# A nanobody on the helices of a WXG100 protein

An arginine stood at the heart of the site, with an exposed hydrophobic strip beside it and acidic residues farther along the helical surface. It belonged to the target, a WXG100 family type VII secretion protein from Mycobacteriales. All structures and binding outcomes here are computed predictions, with no measured affinity behind them.

Target: MAGVNADPSSLRTLRADIDRTQREIKQAIARTRGALRSAQWKDSMKDQFERELESTLRTLDAFDRNADQLKAHLDRKARELDQYLGR

Starting nanobody: EVQLVESGGGLVQAGGSLRLFCAASGFSLSFYDIAWLRQAPGKRREWVALIDLLDRTTYADSVKDRFTISRDNAKNTVSLQMNSLKPEDTAIYFCARDFVTPFDLWGQGTQVTVSS

The predicted pose of the binder on its target:
Amino acid sequence: MAGVNADPSSLRTLRADIDRTQREIKQAIARTRGALRSAQWKDSMKDQFERELESTLRTLDAFDRNADQLKAHLDRKARELDQYLGR
Amino acid sequence: EVQLVESGGGLVQAGGSLRLFCAASGFSLSFYDIAWLRQAPGKRREWVALIDLLDRTTYADSVKDRFTISRDNAKNTVSLQMNSLKPEDTAIYFCARDFVTPFDLWGQGTQVTVSS
Repeated sequence: MAGVNADPSSLRTLRADIDRTQREIKQAIARTRGALRSAQWKDSMKDQFERELESTLRTLDAFDRNADQLKAHLDRKARELDQYLGR
Repeated sequence: EVQLVESGGGLVQAGGSLRLFCAASGFSLSFYDIAWLRQAPGKRREWVALIDLLDRTTYADSVKDRFTISRDNAKNTVSLQMNSLKPEDTAIYFCARDFVTPFDLWGQGTQVTVSS
């Protein structure tokens, strides 16, 4: 397989890993949000962190969209390799 | 600049169905919890359904198995499918986003009227 950089199973594994990473990021955001909501703490440092966190969500949204596009690409490539390899 | 706008309300006969939509502009819904709430005339606003940022859903007991909340991040919308509607479901329906400050952004609401 000297001319093939990956097999279909490897591409599907990468796709699954990306999907899990996206979910883990959302879980981390949910945990941080929950901690901030339940904390009996209020000062300018908390307010600044909350604003920075909400600003960061815009960047994470872009990552999330790009990851979705990559997953779709990996799905297509795995199907094409299956066809090429007669699987 | 940031908005939630509800649509899809109307008049429907008991037993019928409606689908409500909540469209976001000025921000992405992807990392927020989105809830539907409703307020009937003379009553307090009550929670109806929520979809969290991991797409897990929860429902008020009064609408469970009849209503379905779903999210479409590509269209930046959340929807509420309402089946087997009852006169008791008559209310203004609001969507709201939920993050650190609960329900910090609300739509204007859409009227749902269920005739007997």

Numbering is sequential along each chain, without an antibody scheme. Every swap was made in the binder, on the best design so far, called the current lead.

## The hydrophobic strip and its rim

Step 1 combined F31K in CDR1, L53D in CDR2 and V100S in CDR3. The predicted verdict was a severely impaired binder. Binder F31 had covered target K26, I29, L57, L60, D61 and D64, binder L53 had rested on target K26 and A30, and V100 on target R33, L36, R37 and E50. No reliable binding arrangement emerged, plausibly because so much nonpolar surface had turned polar or charged.

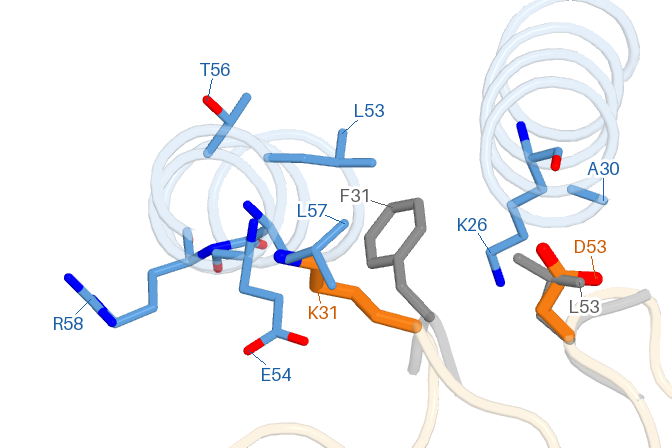
F31K and L53D laid onto the earlier pose near target K26, A30 and L57, with old side chains gray, new ones orange and target residues blue. Dashes in these pictures mark polar contacts in a single prediction; a bond that most other predictions lack is treated as absent in the text.

Step 2 brought S30F, V100W and D104H, and against the current lead the variant was predicted to bind far more weakly. Binder S30 in CDR1 had hydrogen-bonded to target D61, which a phenylalanine side chain cannot do, and tryptophan may have crowded the valine's place. Removing CDR3's D104 from beside the like-charged target E54 might have offered relief, but the complex could not be modelled with confidence.

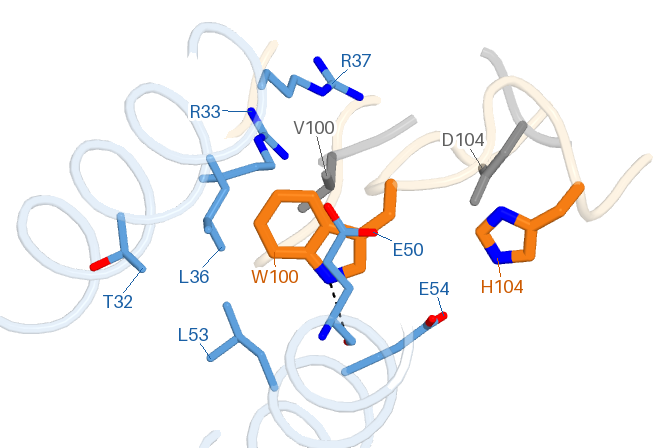
V100W and D104H with target R33, L36, R37 and E54.

In step 3, the S30Q, F99L and V100D swaps seemed to hurt badly in the prediction. Binder F99 in CDR3 had lain across target I29, R33, L53, E54 and L57. Leucine offered less surface, and aspartate put a charge where valine had touched target L36 and E50, though the uncertain placement left both explanations untested.

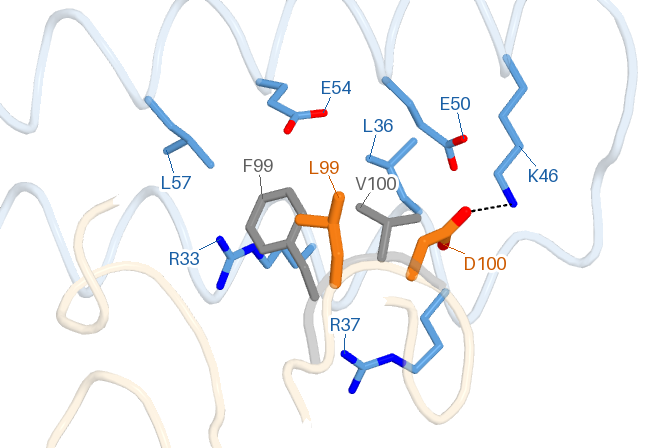
F99L and V100D with target R33, R37, E50 and L57.

## The basic side of the site

Step 4's variant, with S28N, L54I and D98P, was expected to bind less avidly than the current lead. Binder S28 in CDR1 had hydrogen-bonded to target D61, and L54 in CDR2 had leaned on target K26 and Q27. CDR3's D98 had formed a salt bridge with target R37 and a backbone hydrogen bond with target R33. Proline removed that charge and restricted the backbone, a possible reason why no dependable pose was found.

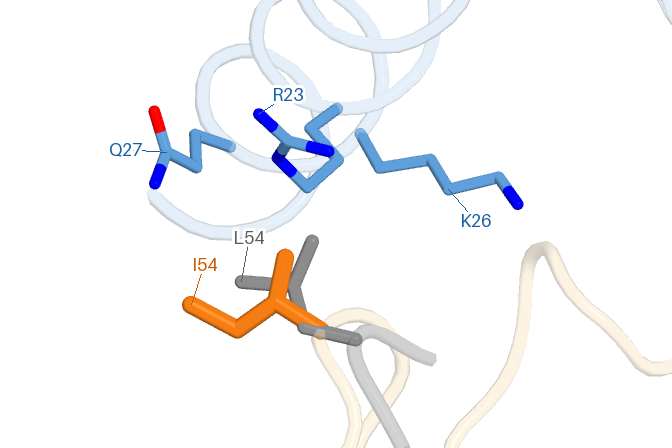
L54I beside target R23, K26 and Q27.

With L53V, D98E and F99V applied in step 5, predicted binding went down. Glutamate kept the charge that had faced target R37 but lengthened its reach, while the valines shortened side chains that had met target A30 and L57, respectively. The new contacts were too uncertain to single out a cause.

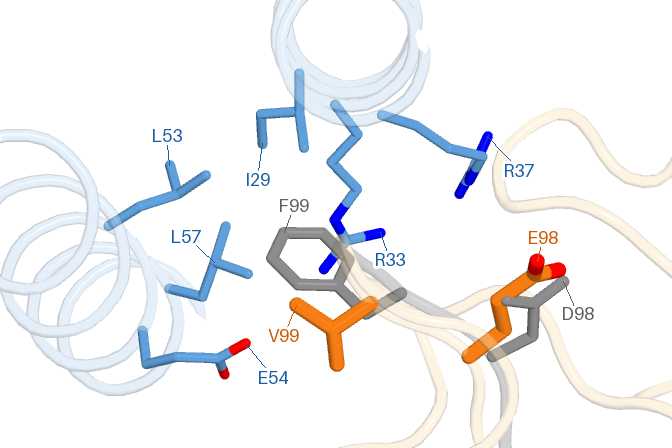
F99V and D98E with target I29, R33, R37 and L57.

Once L53D, V100E and D104Y were introduced in step 6, the modelled interaction weakened sharply. Acids replaced hydrophobic residues that had touched target A30 and L36, and the glutamate risked repulsion from target E50. Losing the like-charge pair at binder position 104 did not rescue the variant, whose position on the target stayed unresolved.

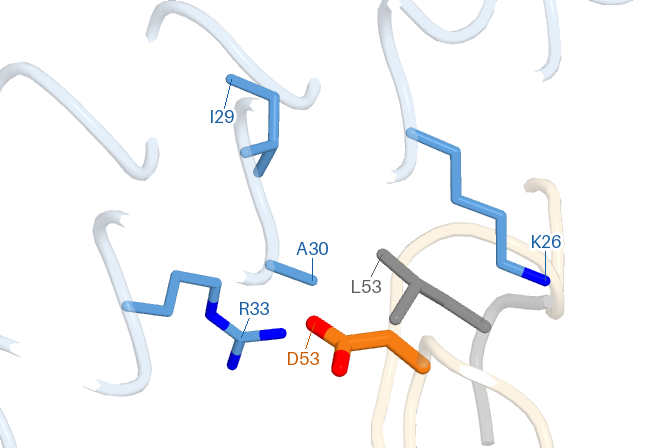
L53D with target K26, I29, A30 and R33.

Step 7 tried S30D, D33G and L54D, and the computed verdict was an impaired binder. Glycine removed the salt bridge from CDR1's D33 to target R33, while aspartate at binder position 30 would have faced the acidic target D61. Binder L54's packing against target K26 and Q27 was also at stake, but there was no trustworthy model to separate these effects.

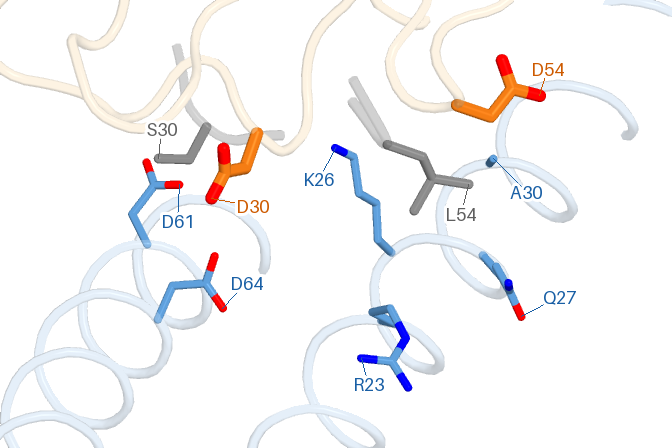
L54D and S30D with target K26, Q27, D61 and D64.

## CDR1 and CDR3 around target L57

Step 8 made the single swap S28V, and the variant was predicted to bind more tightly, becoming the current lead. Valine gave up the hydrogen bond to target D61 but still packed against it. Binder F31 lost touch with target D64, F99 with target E54, and D98 lost its backbone bond to target R33. These losses did not explain the gain.

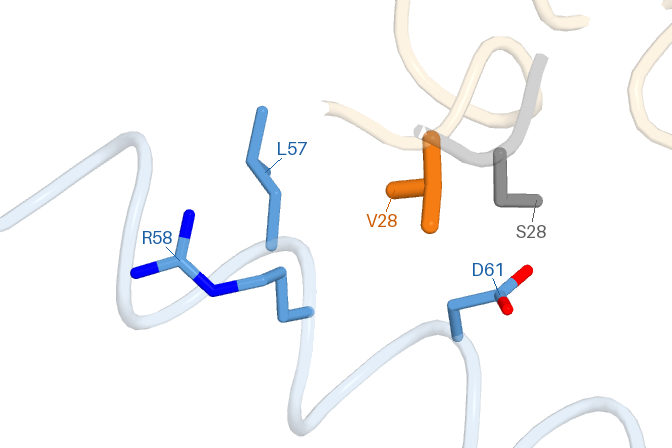
S28V beside target L57, R58 and D61.

In step 9, F99G alone seemed to hurt predicted binding and was dropped. Glycine kept the backbone hydrogen bond to target R37 but lost the ring's contacts with target I29, R33, L53 and L57. Binder S30 also let go of target D61, and F31 of target I29. New packing of binder Y32 on target E54 and P102 on target R37 apparently fell short of compensating.

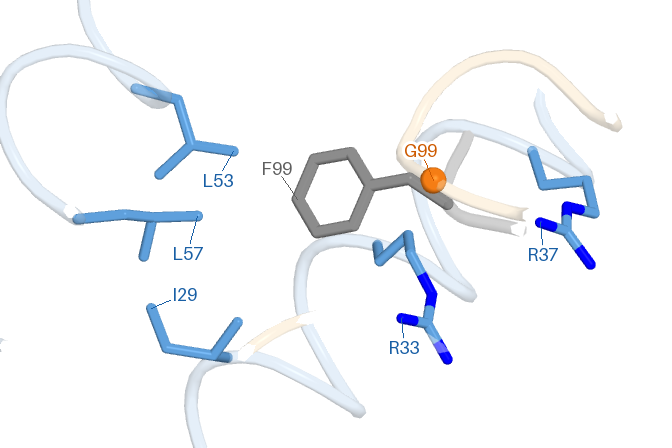
F99G with target I29, R33, R37, L53 and L57.

Step 10's F31D, D33W and F99W variant was expected to bind far less avidly than the current lead. It put an acid where binder F31 had met the hydrophobic strip and target D61, removed the charge partner of target R33, and enlarged the ring at binder position 99. Any of these might account for the lack of a credible complex.

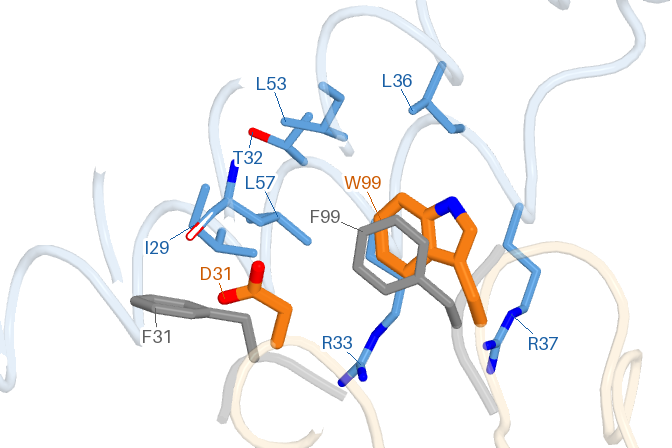
F99W and F31D laid onto the earlier pose near target I29, R33 and L57.

When G26A, S30P and D33M were applied to CDR1 in step 11, computed binding fell steeply. Binder G26 had only grazed target R58. Proline and methionine could not reproduce the hydrogen bond to target D61 or the salt bridge to target R33, which seemed likelier costs, although the binder could not be placed reliably.

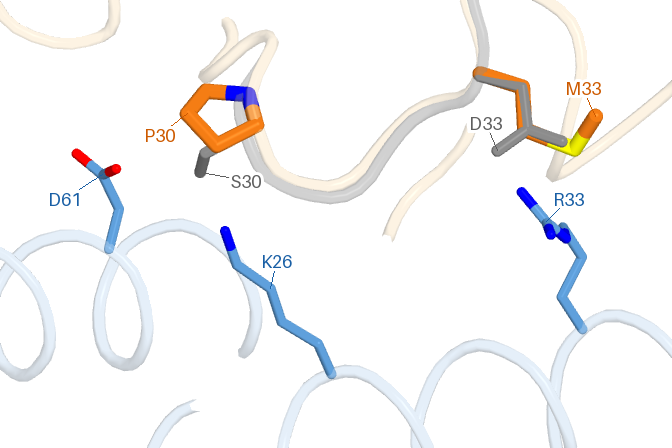
D33M and S30P laid onto the earlier pose near target K26, R33 and D61.

With F31Y, D33R and F99V introduced in step 12, the predicted interaction weakened greatly. Tyrosine added a hydroxyl to a ring that had sat against target I29, L57 and L60, and valine shrank binder position 99. The new arginine would have confronted target R33 with its own charge. No convincing arrangement was available to check that reading.

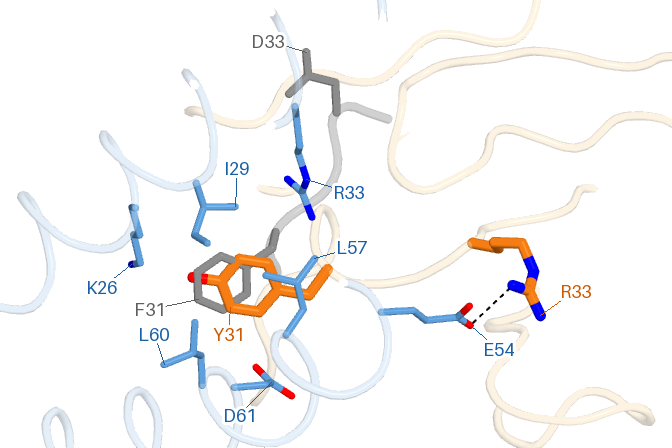
F31Y and D33R with target I29, R33, L57 and L60.

Step 13 combined V28S, S30R and F99G. The predicted verdict was an improved binder, and all three swaps were carried forward. Binder S28 regained its hydrogen bond to target D61. Where S30 had hydrogen-bonded only to that aspartate, R30 formed salt bridges with target D61, D64 and D68 and packed along target D64 and R65.

Binder G99 again lacked the ring's packing, but its backbone bonded to target R33 as well as R37. Binder F31 gained contacts with target R33 and D64, and L54 with target R23, while binder F31, L53 and V100 slipped off target I29, A30 and R33, respectively. Since earlier predictions had preferred V28 and F99, the arginine was the likeliest source of the gain, though it was never tested alone.

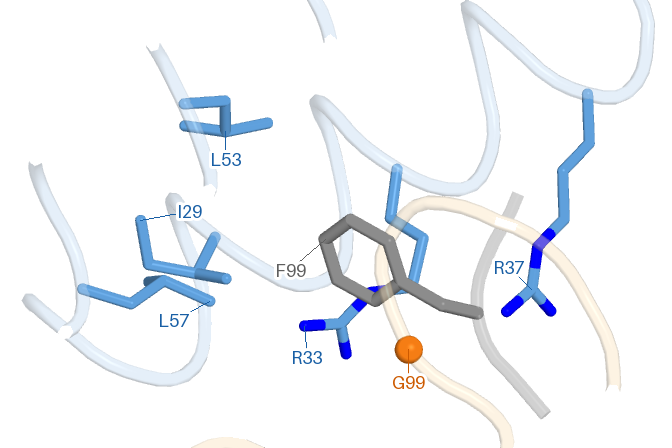
F99G with target I29, R33, R37 and L57.

## CDR2 and the edges of the interface

Step 14 brought S28F, L53W and V100N, and against the current lead the variant was predicted to bind much more weakly. Binder S28 had bonded to target D61, binder L53 now lay on target K26 and I29, and V100 on target E50 and L53. Bulky rings may have crowded the first two positions and asparagine may have suited the third poorly, but the modelled placement was unreliable.

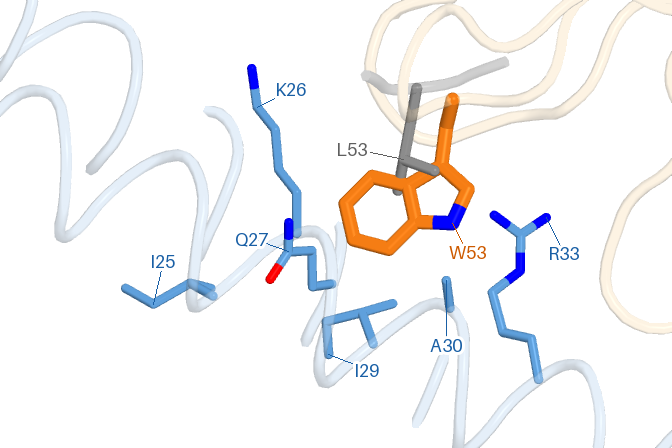
L53W with target I25, K26, I29 and A30.

In step 15, D55G seemed to do essentially nothing to predicted binding and was not kept. Neither residue at this CDR2 position made lasting contact with the target, which fitted the result.

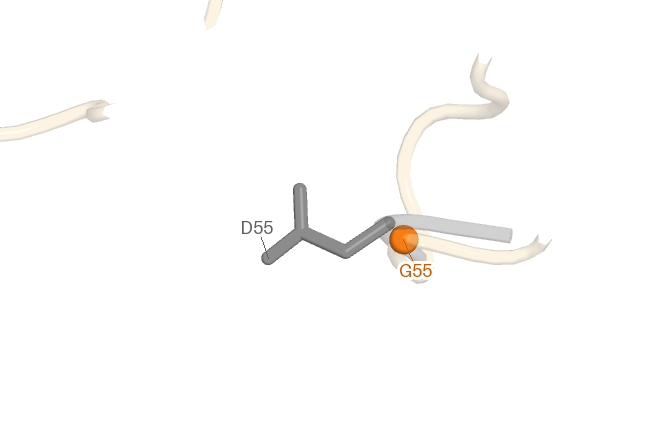
D55G, with no target residue close enough to be drawn.

Step 16's variant, carrying L29I and Y32I in CDR1 and F103Y in CDR3, was expected to bind more avidly than the current lead and replaced it. Binder positions 29 and 103 had no persistent target contact before or after. Y32 had packed on target L57, whereas I32 merely brushed target R33. Binder F31 reached target I25 while losing its backbone bond to target R33, and binder L53 recovered target A30. A subtle reshaping of the loops was plausible, but no individual swap could be credited.

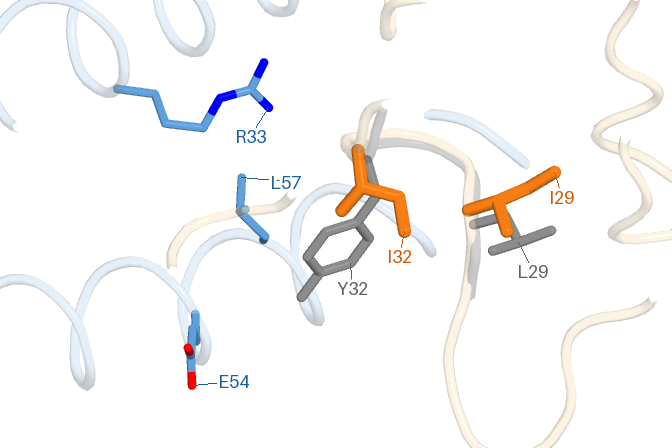
Y32I and L29I with target R33, E54 and L57.

## The whole interface

The step 16 design was the best overall, with a confidently modelled interface and far better predicted binding than the start. It carried L29I, S30R, Y32I, F99G and F103Y.

Final nanobody: EVQLVESGGGLVQAGGSLRLFCAASGFSIRFIDIAWLRQAPGKRREWVALIDLLDRTTYADSVKDRFTISRDNAKNTVSLQMNSLKPEDTAIYFCARDGVTPYDLWGQGTQVTVSS

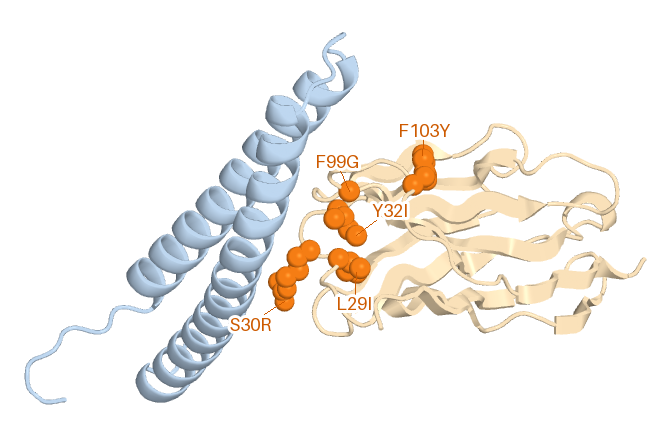
The final complex, with the target pale blue, the binder pale orange and side chains that differ from the start as orange spheres.

The predictions favored matching charges around a hydrophobic center. Binder R30 answered target D61, D64 and D68, while binder D33 and D98 paired with target R33 and R37. Binder F31 covered target I25, L57 and L60. Medium-sized aliphatic side chains completed the packing: binder L53 on target K26, I29 and A30, L54 on target R23, K26 and Q27, and V100 on target E50, L53 and E54.

Small residues, serine or valine, suited binder position 28 beside target D61. Position 99 supplied a backbone bond to target R37, but glycine there was favored only together with V28S and S30R.

The predictions disfavored designs that removed binder D33, altered F31 or D98, or put polar, charged or bulky residues at binder positions 53 and 100. Those warnings all came from combined swaps, so the cost of each alone remained uncertain.